An arginine flanked by two glycines sits where one helix of the target ends and a loop begins. Its long, positively charged side chain stands between neighbors that have none, so the nearby backbone is relatively open. The target is a MarR family winged helix-turn-helix transcriptional regulator from Amycolatopsis.

Target sequence: MTRTTGTEGRPLVPEELSDRVDCLLSKVAEAVRKDTDATFASLDIRGAHHSVLRMLGVCGPLAQKDLAARLRVDSSTIVDLVDQLEGRGLAERRRDLKDRRVYLVELTESGQRLLAAADERVGGLRRDVFAALSAAEYEQLRGLLDKLSTRWTTSA

The starting design is a 64-residue minibinder with two helices joined by a loop: NLELYKIAKKLFQALAAIYALAILKNGGKNDEELRRFRRIYRRAYRAYRRARYEYEEEVDEEEQ

The two are predicted to dock like this:
Amino acid sequence: MTRTTGTEGRPLVPEELSDRVDCLLSKVAEAVRKDTDATFASLDIRGAHHSVLRMLGVCGPLAQKDLAARLRVDSSTIVDLVDQLEGRGLAERRRDLKDRRVYLVELTESGQRLLAAADERVGGLRRDVFAALSAAEYEQLRGLLDKLSTRWTTSA
Amino acid sequence: NLELYKIAKKLFQALAAIYALAILKNGGKNDEELRRFRRIYRRAYRAYRRARYEYEEEVDEEEQ
Repeated sequence: MTRTTGTEGRPLVPEELSDRVDCLLSKVAEAVRKDTDATFASLDIRGAHHSVLRMLGVCGPLAQKDLAARLRVDSSTIVDLVDQLEGRGLAERRRDLKDRRVYLVELTESGQRLLAAADERVGGLRRDVFAALSAAEYEQLRGLLDKLSTRWTTSA
Repeated sequence: NLELYKIAKKLFQALAAIYALAILKNGGKNDEELRRFRRIYRRAYRAYRRARYEYEEEVDEEEQ
């Protein structure tokens, strides 16, 4: 008798489609992405900015071409992203001492602080989103998604 | 141009740090005070970028 649609009303997937795994997967992914986008917007950045900041946090200073290669984006895109981050004081370019034609991009202190805040907030969001799953269920889901993803993995 | 570059860099970095702290404290909400401050530090960024370009161009020419 008590059918729960949530306190705000409507389930994420219509009942007529609730047994379709592809529909559930698509709608859950869309909801998670919207929440993640809102998290980055609260820090006045976009997901692409976070990707650059995180790559620099993991790898240390990188040339723009190396950033582009690692993030799999074209060179004009990485130039724009780095310009935007530099204009926010979150990253800066400096000339490589070994080759002054090359700029290395690195995080500033503000960039490191913002990256840490972004990672903490995404981590909190992840805990909330997946709270309905046990640790074992989460690991099963991760493994199944990883298995599915091999369909689109290149042979390189 | 070295002294202009150094001054412009320090000013921009200070203003950008203040903005970054404001974002962390209050979030990236689009309120009028943050928009006004964003315009200020963006002008400082442009001045810094110009000063850096001119200094680096001068250094490059001296080494040719």

All structures and binding effects described here are computed predictions, and nothing has been measured. Each mutant is built on and compared with the reference, the best design so far. At first this is the starting design, which cannot be placed on the target with confidence.

The first mutant, G28F+R52Y, puts aromatic rings in the binder's loop and second helix, where Gly28 and Arg52 have no known partners. It comes out behind in the prediction. Its placement is also uncertain, so contacts offer no explanation.

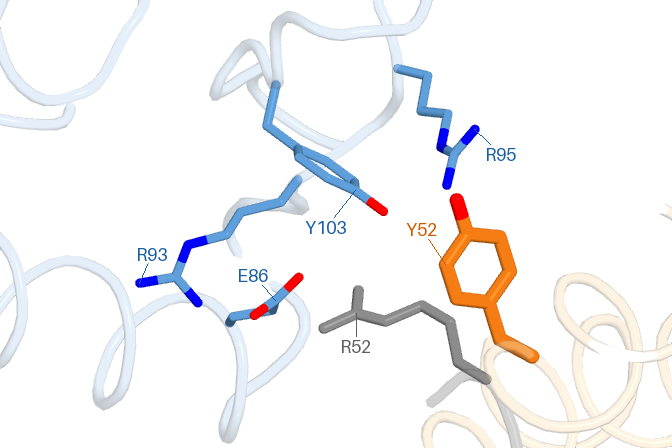
R52Y near target Glu86, Arg93, Arg95 and Tyr103, with the old side chain gray, the new one orange and target residues blue. Each close-up shows one of several predicted models, with close polar atoms joined by dashes; the description keeps to bonds found in a majority of the models.

Y45H+R49H replaces Tyr45 and Arg49, a turn apart on the second helix and likewise without assigned contacts. The prediction puts it behind the reference. The histidines bring less ring surface at one position and less positive charge at the other, and no dependable binding mode appears.

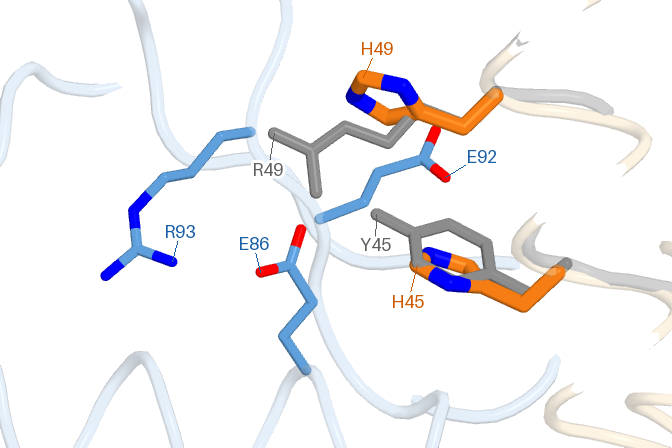
Y45H+R49H near target Glu86, Glu92 and Arg93, with the old binder laid onto the new pose.

A16G+A20S+Y45V alters two alanines of the first helix along with Tyr45, none of which has an established partner. This mutant comes out about level in the prediction. Its position remains unresolved, and the starting design stays the reference.

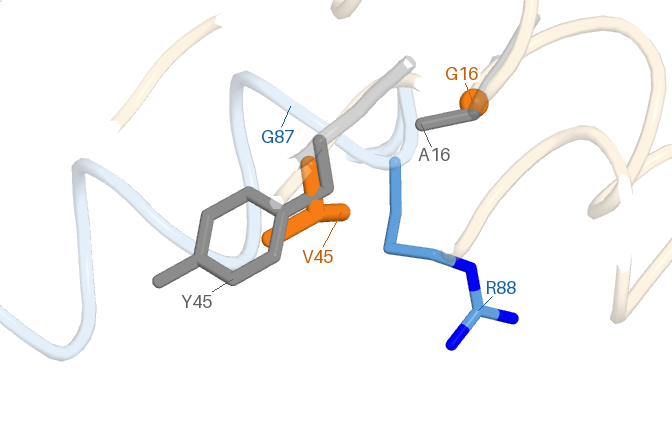
Y45V and A16G near target Gly87 and Arg88, with the old binder laid onto the new pose.

Q13Y+A17L+R52Q enlarges binder Gln13 and Ala17 and removes the charge of Arg52, again with no known contacts to lose. It falls behind in the prediction. The added hydrophobic surface finds no reliable place on the target.

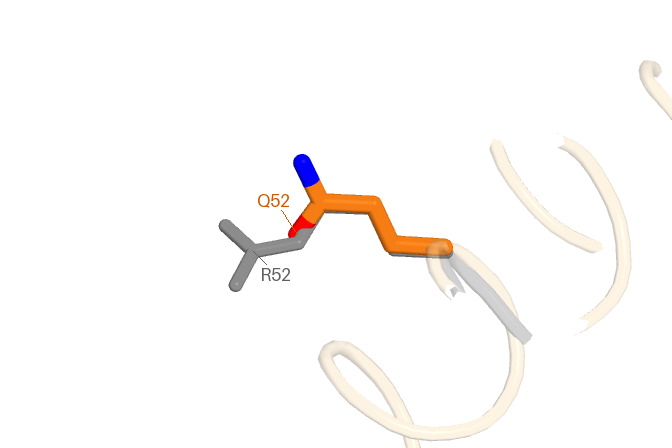
R52Q, with the old binder laid onto the new pose and no target residue close enough to draw.

F12L+Y48N takes an aromatic ring from each helix, at Phe12 and Tyr48, whose partners are undefined. In the prediction it lands behind. With neither design reliably docked, the cause is unclear.

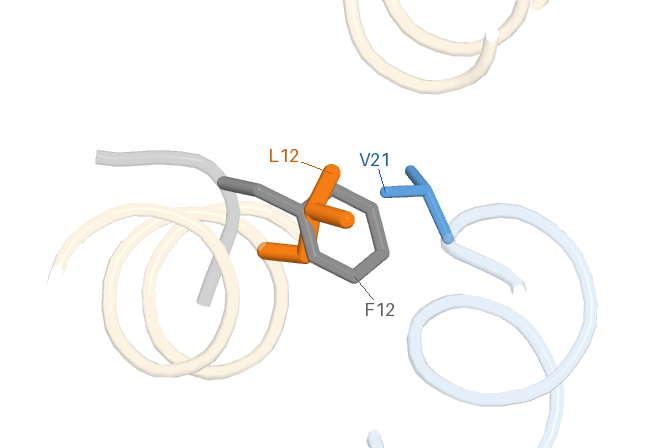
F12L near target Val21, with the old binder laid onto the new pose.

A16V+Y45N+R49H returns to binder Ala16, Tyr45 and Arg49, still without assigned contacts. This combination comes out behind in the prediction. It has no settled orientation, though valine and asparagine both favor helices less than the residues they replace.

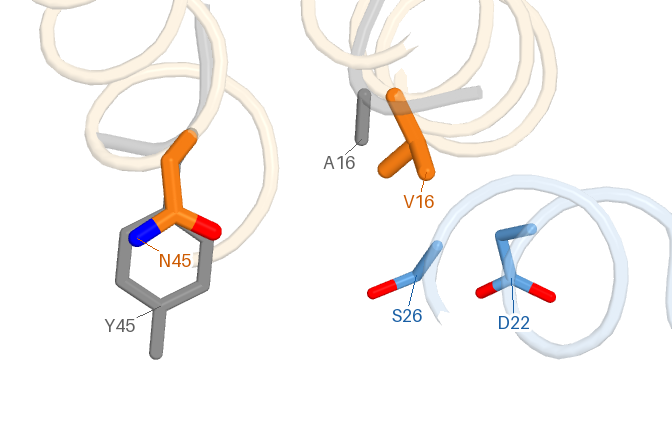
Y45N and A16V near target Asp22 and Ser26, with the old binder laid onto the new pose.

G27M+Y41I+Y45F gives loop residue Gly27 a side chain and makes Tyr41 and Tyr45 nonpolar; none has a known partner. The mutant finishes behind in the prediction. Greater hydrophobicity yields no definite interface here.

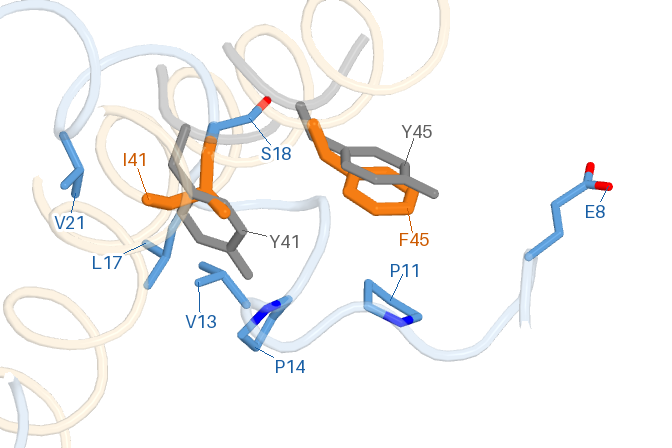
Y41I and Y45F near target Pro11, Val13, Pro14, Leu17 and Val21, with the old binder laid onto the new pose.

A20N+I23V adds an amide at Ala20 and trims a carbon from Ile23, two first-helix positions with no established contacts. It comes out far ahead in the prediction and becomes the reference.

The binder now has a defined position. Asn20 hydrogen-bonds to both the backbone and the side chain of target Arg88, the arginine between the glycines, and rests against target Ser110. Val23 packs against target Leu43. An amide can both donate and accept hydrogen bonds, and their directional demands may fix the helix in place while valine supplies a compact nonpolar contact. The two replacements arrive together, so they share the credit.

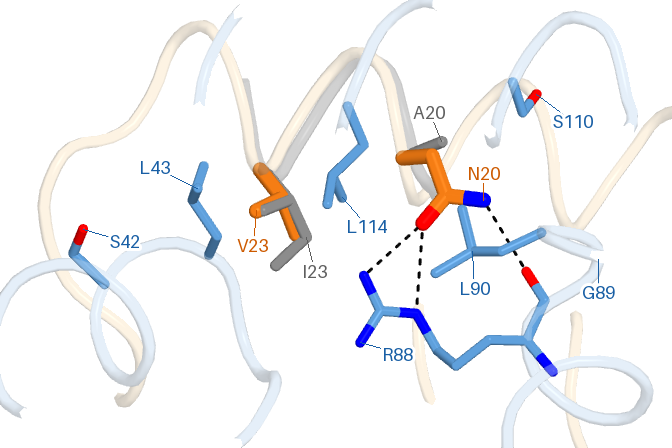
I23V and A20N among target Ser42, Leu43, Arg88, Leu90, Ser110 and Leu114.

A16L+N20K enlarges Ala16, which grazes target Arg88 and Gly89, and replaces Asn20, the hydrogen-bond partner of that arginine. The prediction places it far behind. The defined binding mode disappears. Lysine cannot accept a hydrogen bond through its charged tip and may repel the arginine, while leucine may crowd the target's loop.

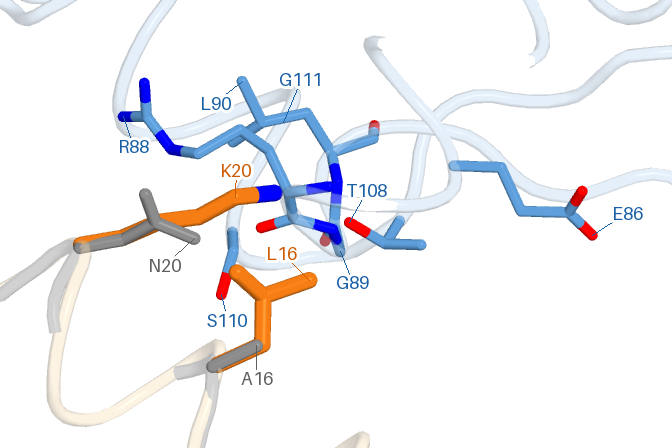
N20K and A16L near target Arg88, Gly89, Leu90 and Ser110, with the mutant laid onto the earlier design's pose.

F12Q+A17S changes Phe12, which lies against target Gly87 and Gly89, and Ala17, which just reaches target Ser110. It comes out behind in the prediction.

Gln12 hydrogen-bonds to the backbone of target Glu86 and Gly87, and Ser17 remains a marginal contact. Elsewhere, binder Ala16 packs against target Arg88, Tyr45 bonds to the backbone of target Asp83, and Tyr48 bonds to target Glu86. The backbone of binder Leu24, however, loses its hydrogen bond to target Arg121. The new polar contacts may not repay that loss and the removal of a flat ring from the glycines.

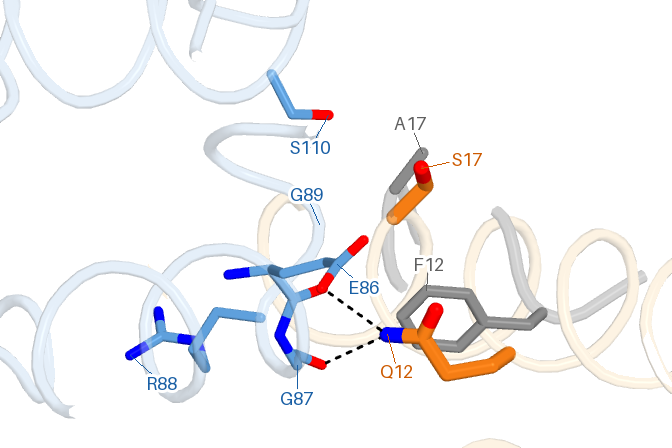
F12Q and A17S near target Glu86, Gly87, Arg88, Gly89 and Ser110.

G27S+K29L+R52Y alters loop residues Gly27 and Lys29, which have no lasting target contact, and Arg52, which forms a salt bridge with target Glu86. This mutant drops far behind in the prediction. It can no longer be placed reliably. Tyrosine cannot preserve the charge pair, and the loop replacements could also disturb the turn between the helices.

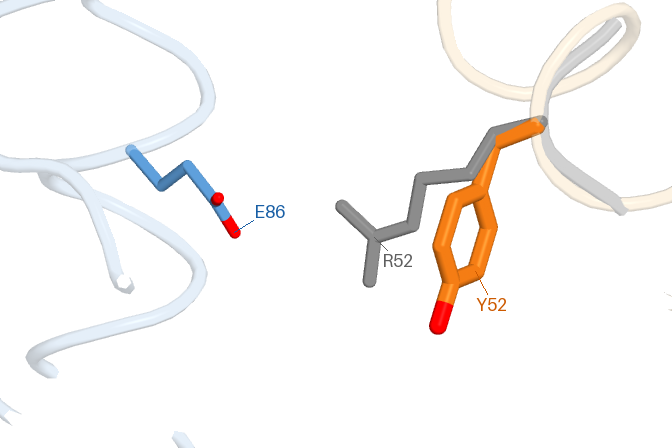
R52Y near target Glu86, with the mutant laid onto the earlier design's pose.

N20E+N26H+Y45A replaces Asn20 at target Arg88, Asn26, which makes no persistent contact, and Tyr45, which covers target Gly87. In the prediction it ends up far behind.

Glu20 forms a salt bridge with target Arg88 and packs against target Leu90, but the bond to the arginine's backbone is gone. His26 finds no partner, and Ala45 scarcely reaches the glycine. Opposite charges may be a poor substitute for the amide's fit, although the missing tyrosine ring could matter as well.

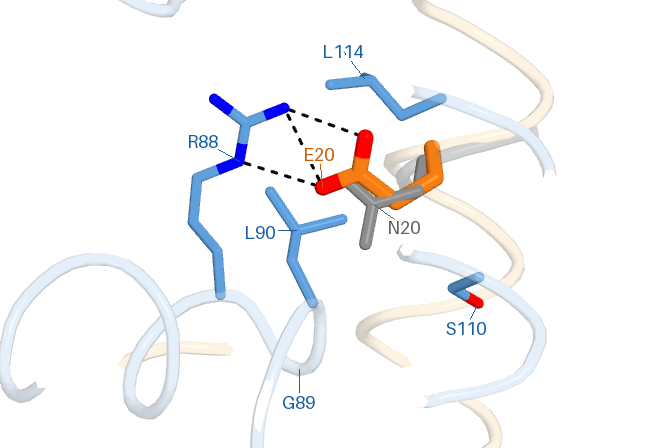
N20E among target Arg88, Gly89, Leu90, Ser110 and Leu114.

F12L+K29F removes the ring of Phe12 from target Gly87 and Gly89 and adds one at Lys29, which has no regular partner. It comes out far behind in the prediction. No dependable interface remains. Branched leucine may fit the glycine surface less well than a flat ring, but the loop replacement cannot be ruled out as the cause.

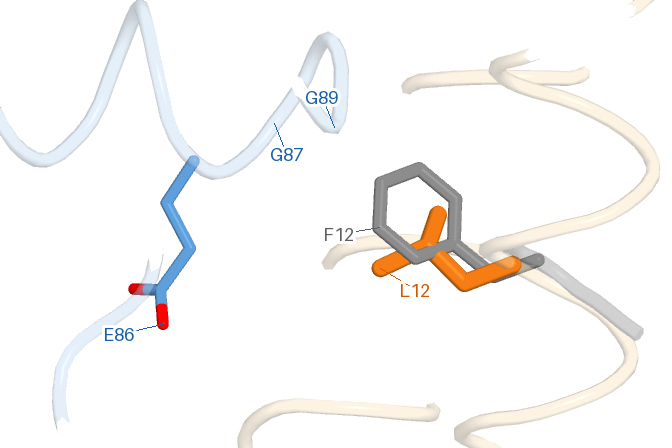
F12L near target Glu86, Gly87 and Gly89.

N20Q+L21V+L24F changes Asn20 at target Arg88, Leu21, which brushes target Arg113, and Leu24, whose backbone bonds to target Arg121. The prediction leaves it far behind the reference. Its placement becomes uncertain. Glutamine keeps the amide but extends it by one carbon, possibly overshooting the geometry that asparagine satisfies, and phenylalanine may be too bulky at position 24.

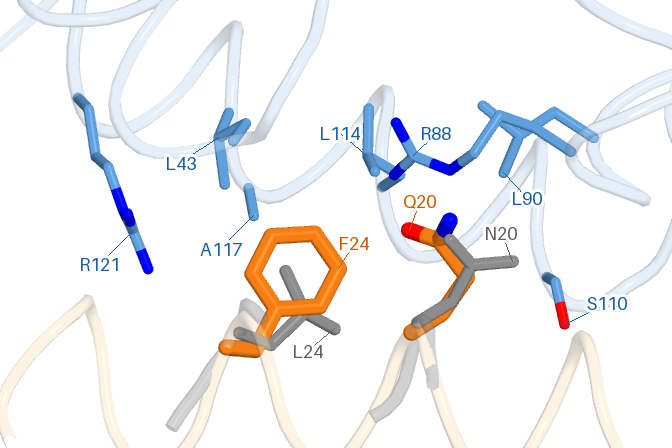
N20Q and L24F near target Leu43, Arg88, Leu114, Ala117 and Arg121, with the mutant laid onto the earlier design's pose.

L21M+V23A+R52M involves Leu21 beside target Arg113, Val23 against target Leu43, and Arg52 paired with target Glu86. It lands far behind in the prediction.

Met21 touches the target as lightly as leucine does. Ala23 loses the packing and only skims target Ser42, while Met52 has no stable partner. Binder Arg49 takes over the salt bridge to target Glu86. Because that charge remains paired, the lost packing at position 23 is a plausible cause, though the substitute bridge need not be equivalent.

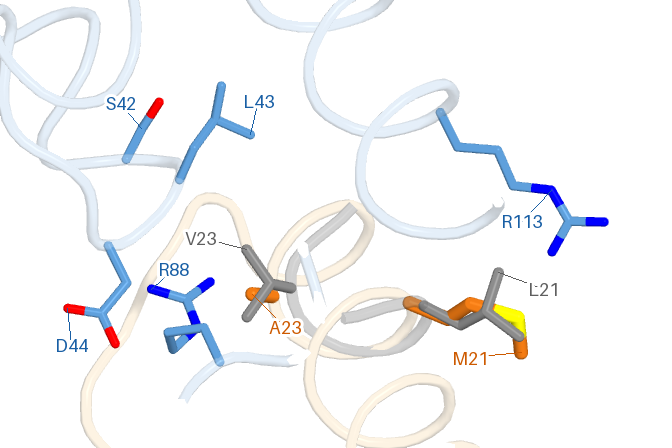
V23A and L21M near target Ser42, Leu43, Asp44, Arg88 and Arg113.

K9R+A17G+L24I replaces Lys9 and Ala17, which lightly touch target Glu92 and Ser110 respectively, and Leu24, which meets target Arg121 through its backbone. It comes out ahead in the prediction and is the new reference, keeping Asn20 and Val23.

Arg9 packs against target Glu92 and forms a salt bridge with it. Ile24 keeps the backbone bond and now packs against target Arg113, Leu114 and Ala117, while Gly17 remains peripheral. On the second helix, Tyr45 gains packing with target Glu86, and Glu56 contacts target Arg95 and hydrogen-bonds to target Tyr103. Arginine's broad charged tip suits a carboxylate, and isoleucine's earlier branch may fit the target helix better than leucine's. Their separate contributions are unknown.

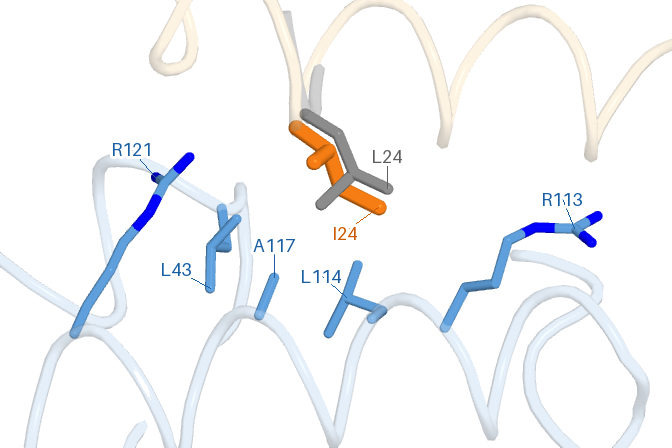
L24I among target Leu43, Arg113, Leu114, Ala117 and Arg121.

N20Q+L21M+R52E lengthens Asn20 at target Arg88, changes Leu21 at the edge of target Arg113, and reverses the charge of Arg52, which pairs with target Glu86 but also lies near the like-charged target Arg93. This mutant falls far behind in the prediction. The binder loses its defined position. Any attraction between Glu52 and target Arg93 would come with repulsion from target Glu86, and the longer amide is again a suspect.

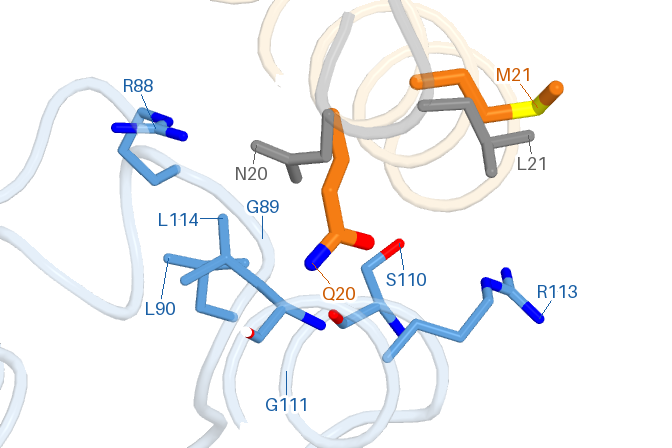
N20Q and L21M near target Arg88, Leu90, Ser110 and Arg113, with the mutant laid onto the earlier design's pose.

Q13R+N20M+R52T replaces Gln13, which hydrogen-bonds to target Glu92, together with Asn20 at target Arg88 and Arg52 at target Glu86. The prediction puts it far behind. No reliable arrangement emerges. Methionine cannot reproduce the amide's hydrogen bonds and threonine cannot form a salt bridge, losses that probably outweigh any attraction between Arg13 and the target's glutamates.

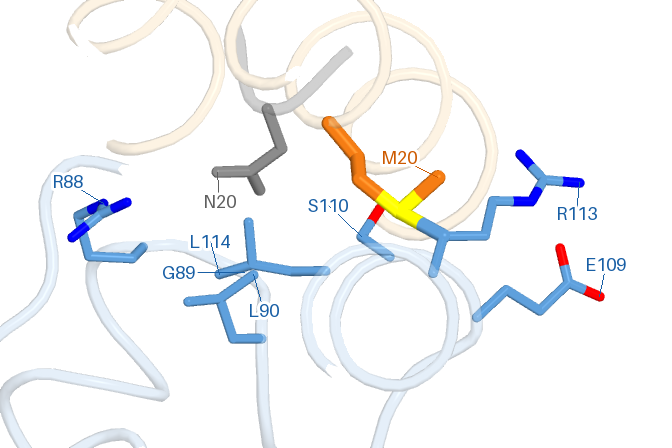
N20M near target Arg88, Gly89, Leu90, Ser110 and Leu114.

F12H+Y45F+Y48F exchanges three rings: Phe12 on target Gly87 and Gly89, Tyr45 on target Glu86 and Gly87, and Tyr48 at the fringe of target Glu86 and Glu92. It comes out about even in the prediction, and the reference stands.

His12 packs against target Gly87 and hydrogen-bonds to its backbone. Phe45 and Phe48 keep the contacts of the tyrosines, and binder Tyr41 also reaches target Gly87. The two hydroxyl groups appear dispensable in this combination, suggesting that flat shape matters more than the exact ring.

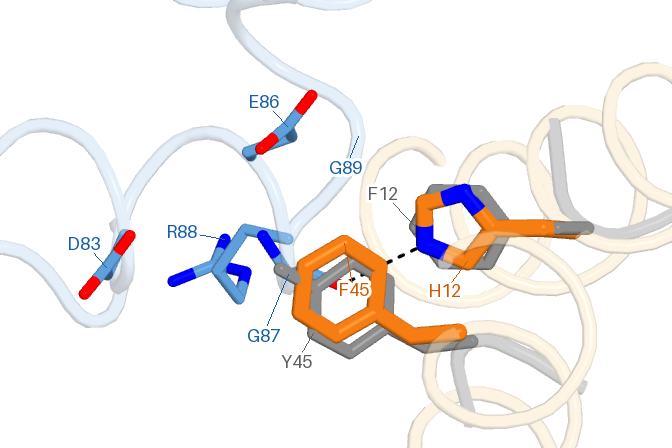
Y45F and F12H near target Asp83, Glu86, Gly87, Arg88 and Gly89.

The best design overall carries K9R+A17G+A20N+I23V+L24I. It comes out far ahead of the starting design in the prediction, and its interface is modelled with confidence.

Final sequence: NLELYKIARKLFQALAGIYNLAVIKNGGKNDEELRRFRRIYRRAYRAYRRARYEYEEEVDEEEQ

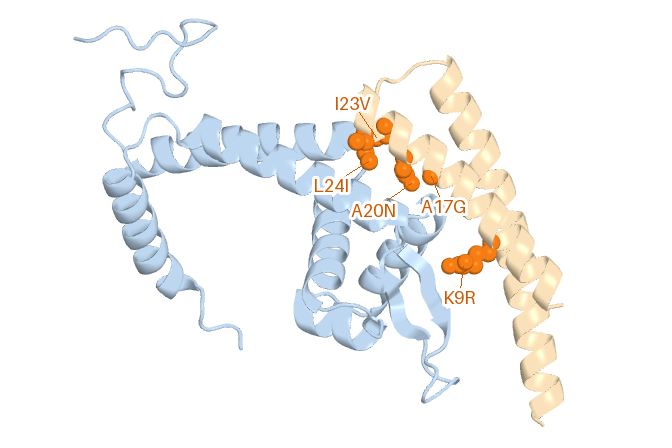
The whole final complex, with the target pale blue, the binder pale orange and side chains that differ from the start as orange spheres.

On this target, the predictions favor a short amide at binder position 20, bonded to the backbone and side chain of target Arg88. Binder Tyr19 and Tyr41 also pack against that arginine. Flat rings at binder positions 12 and 45 suit the surface around target Gly87, with histidine and phenylalanine tolerated there together. Branched nonpolar side chains are favored at the end of the first helix, with Val23 against target Leu43 and Ile24 against target Arg113, Leu114 and Ala117.

Complementary polar groups complete the modelled interface. Binder Arg9 and Gln13 meet target Glu92, binder Tyr19 and Arg38 meet target Asp44, and binder Arg52 pairs with target Glu86. Binder Glu56, Asp60 and Glu63 engage target Tyr103, Arg95 and Arg100, respectively, although these acidic positions are never varied.

The predictions argue against longer or charged side chains at binder position 20, alanine at 23, nonaromatic residues at 12, and loss of the positive charge at 52. Each warning comes from mutants with several replacements, so none is isolated. Together they suggest that a new hydrogen bond or salt bridge is a poor trade when it costs the close fit around the target's arginine and its two glycines.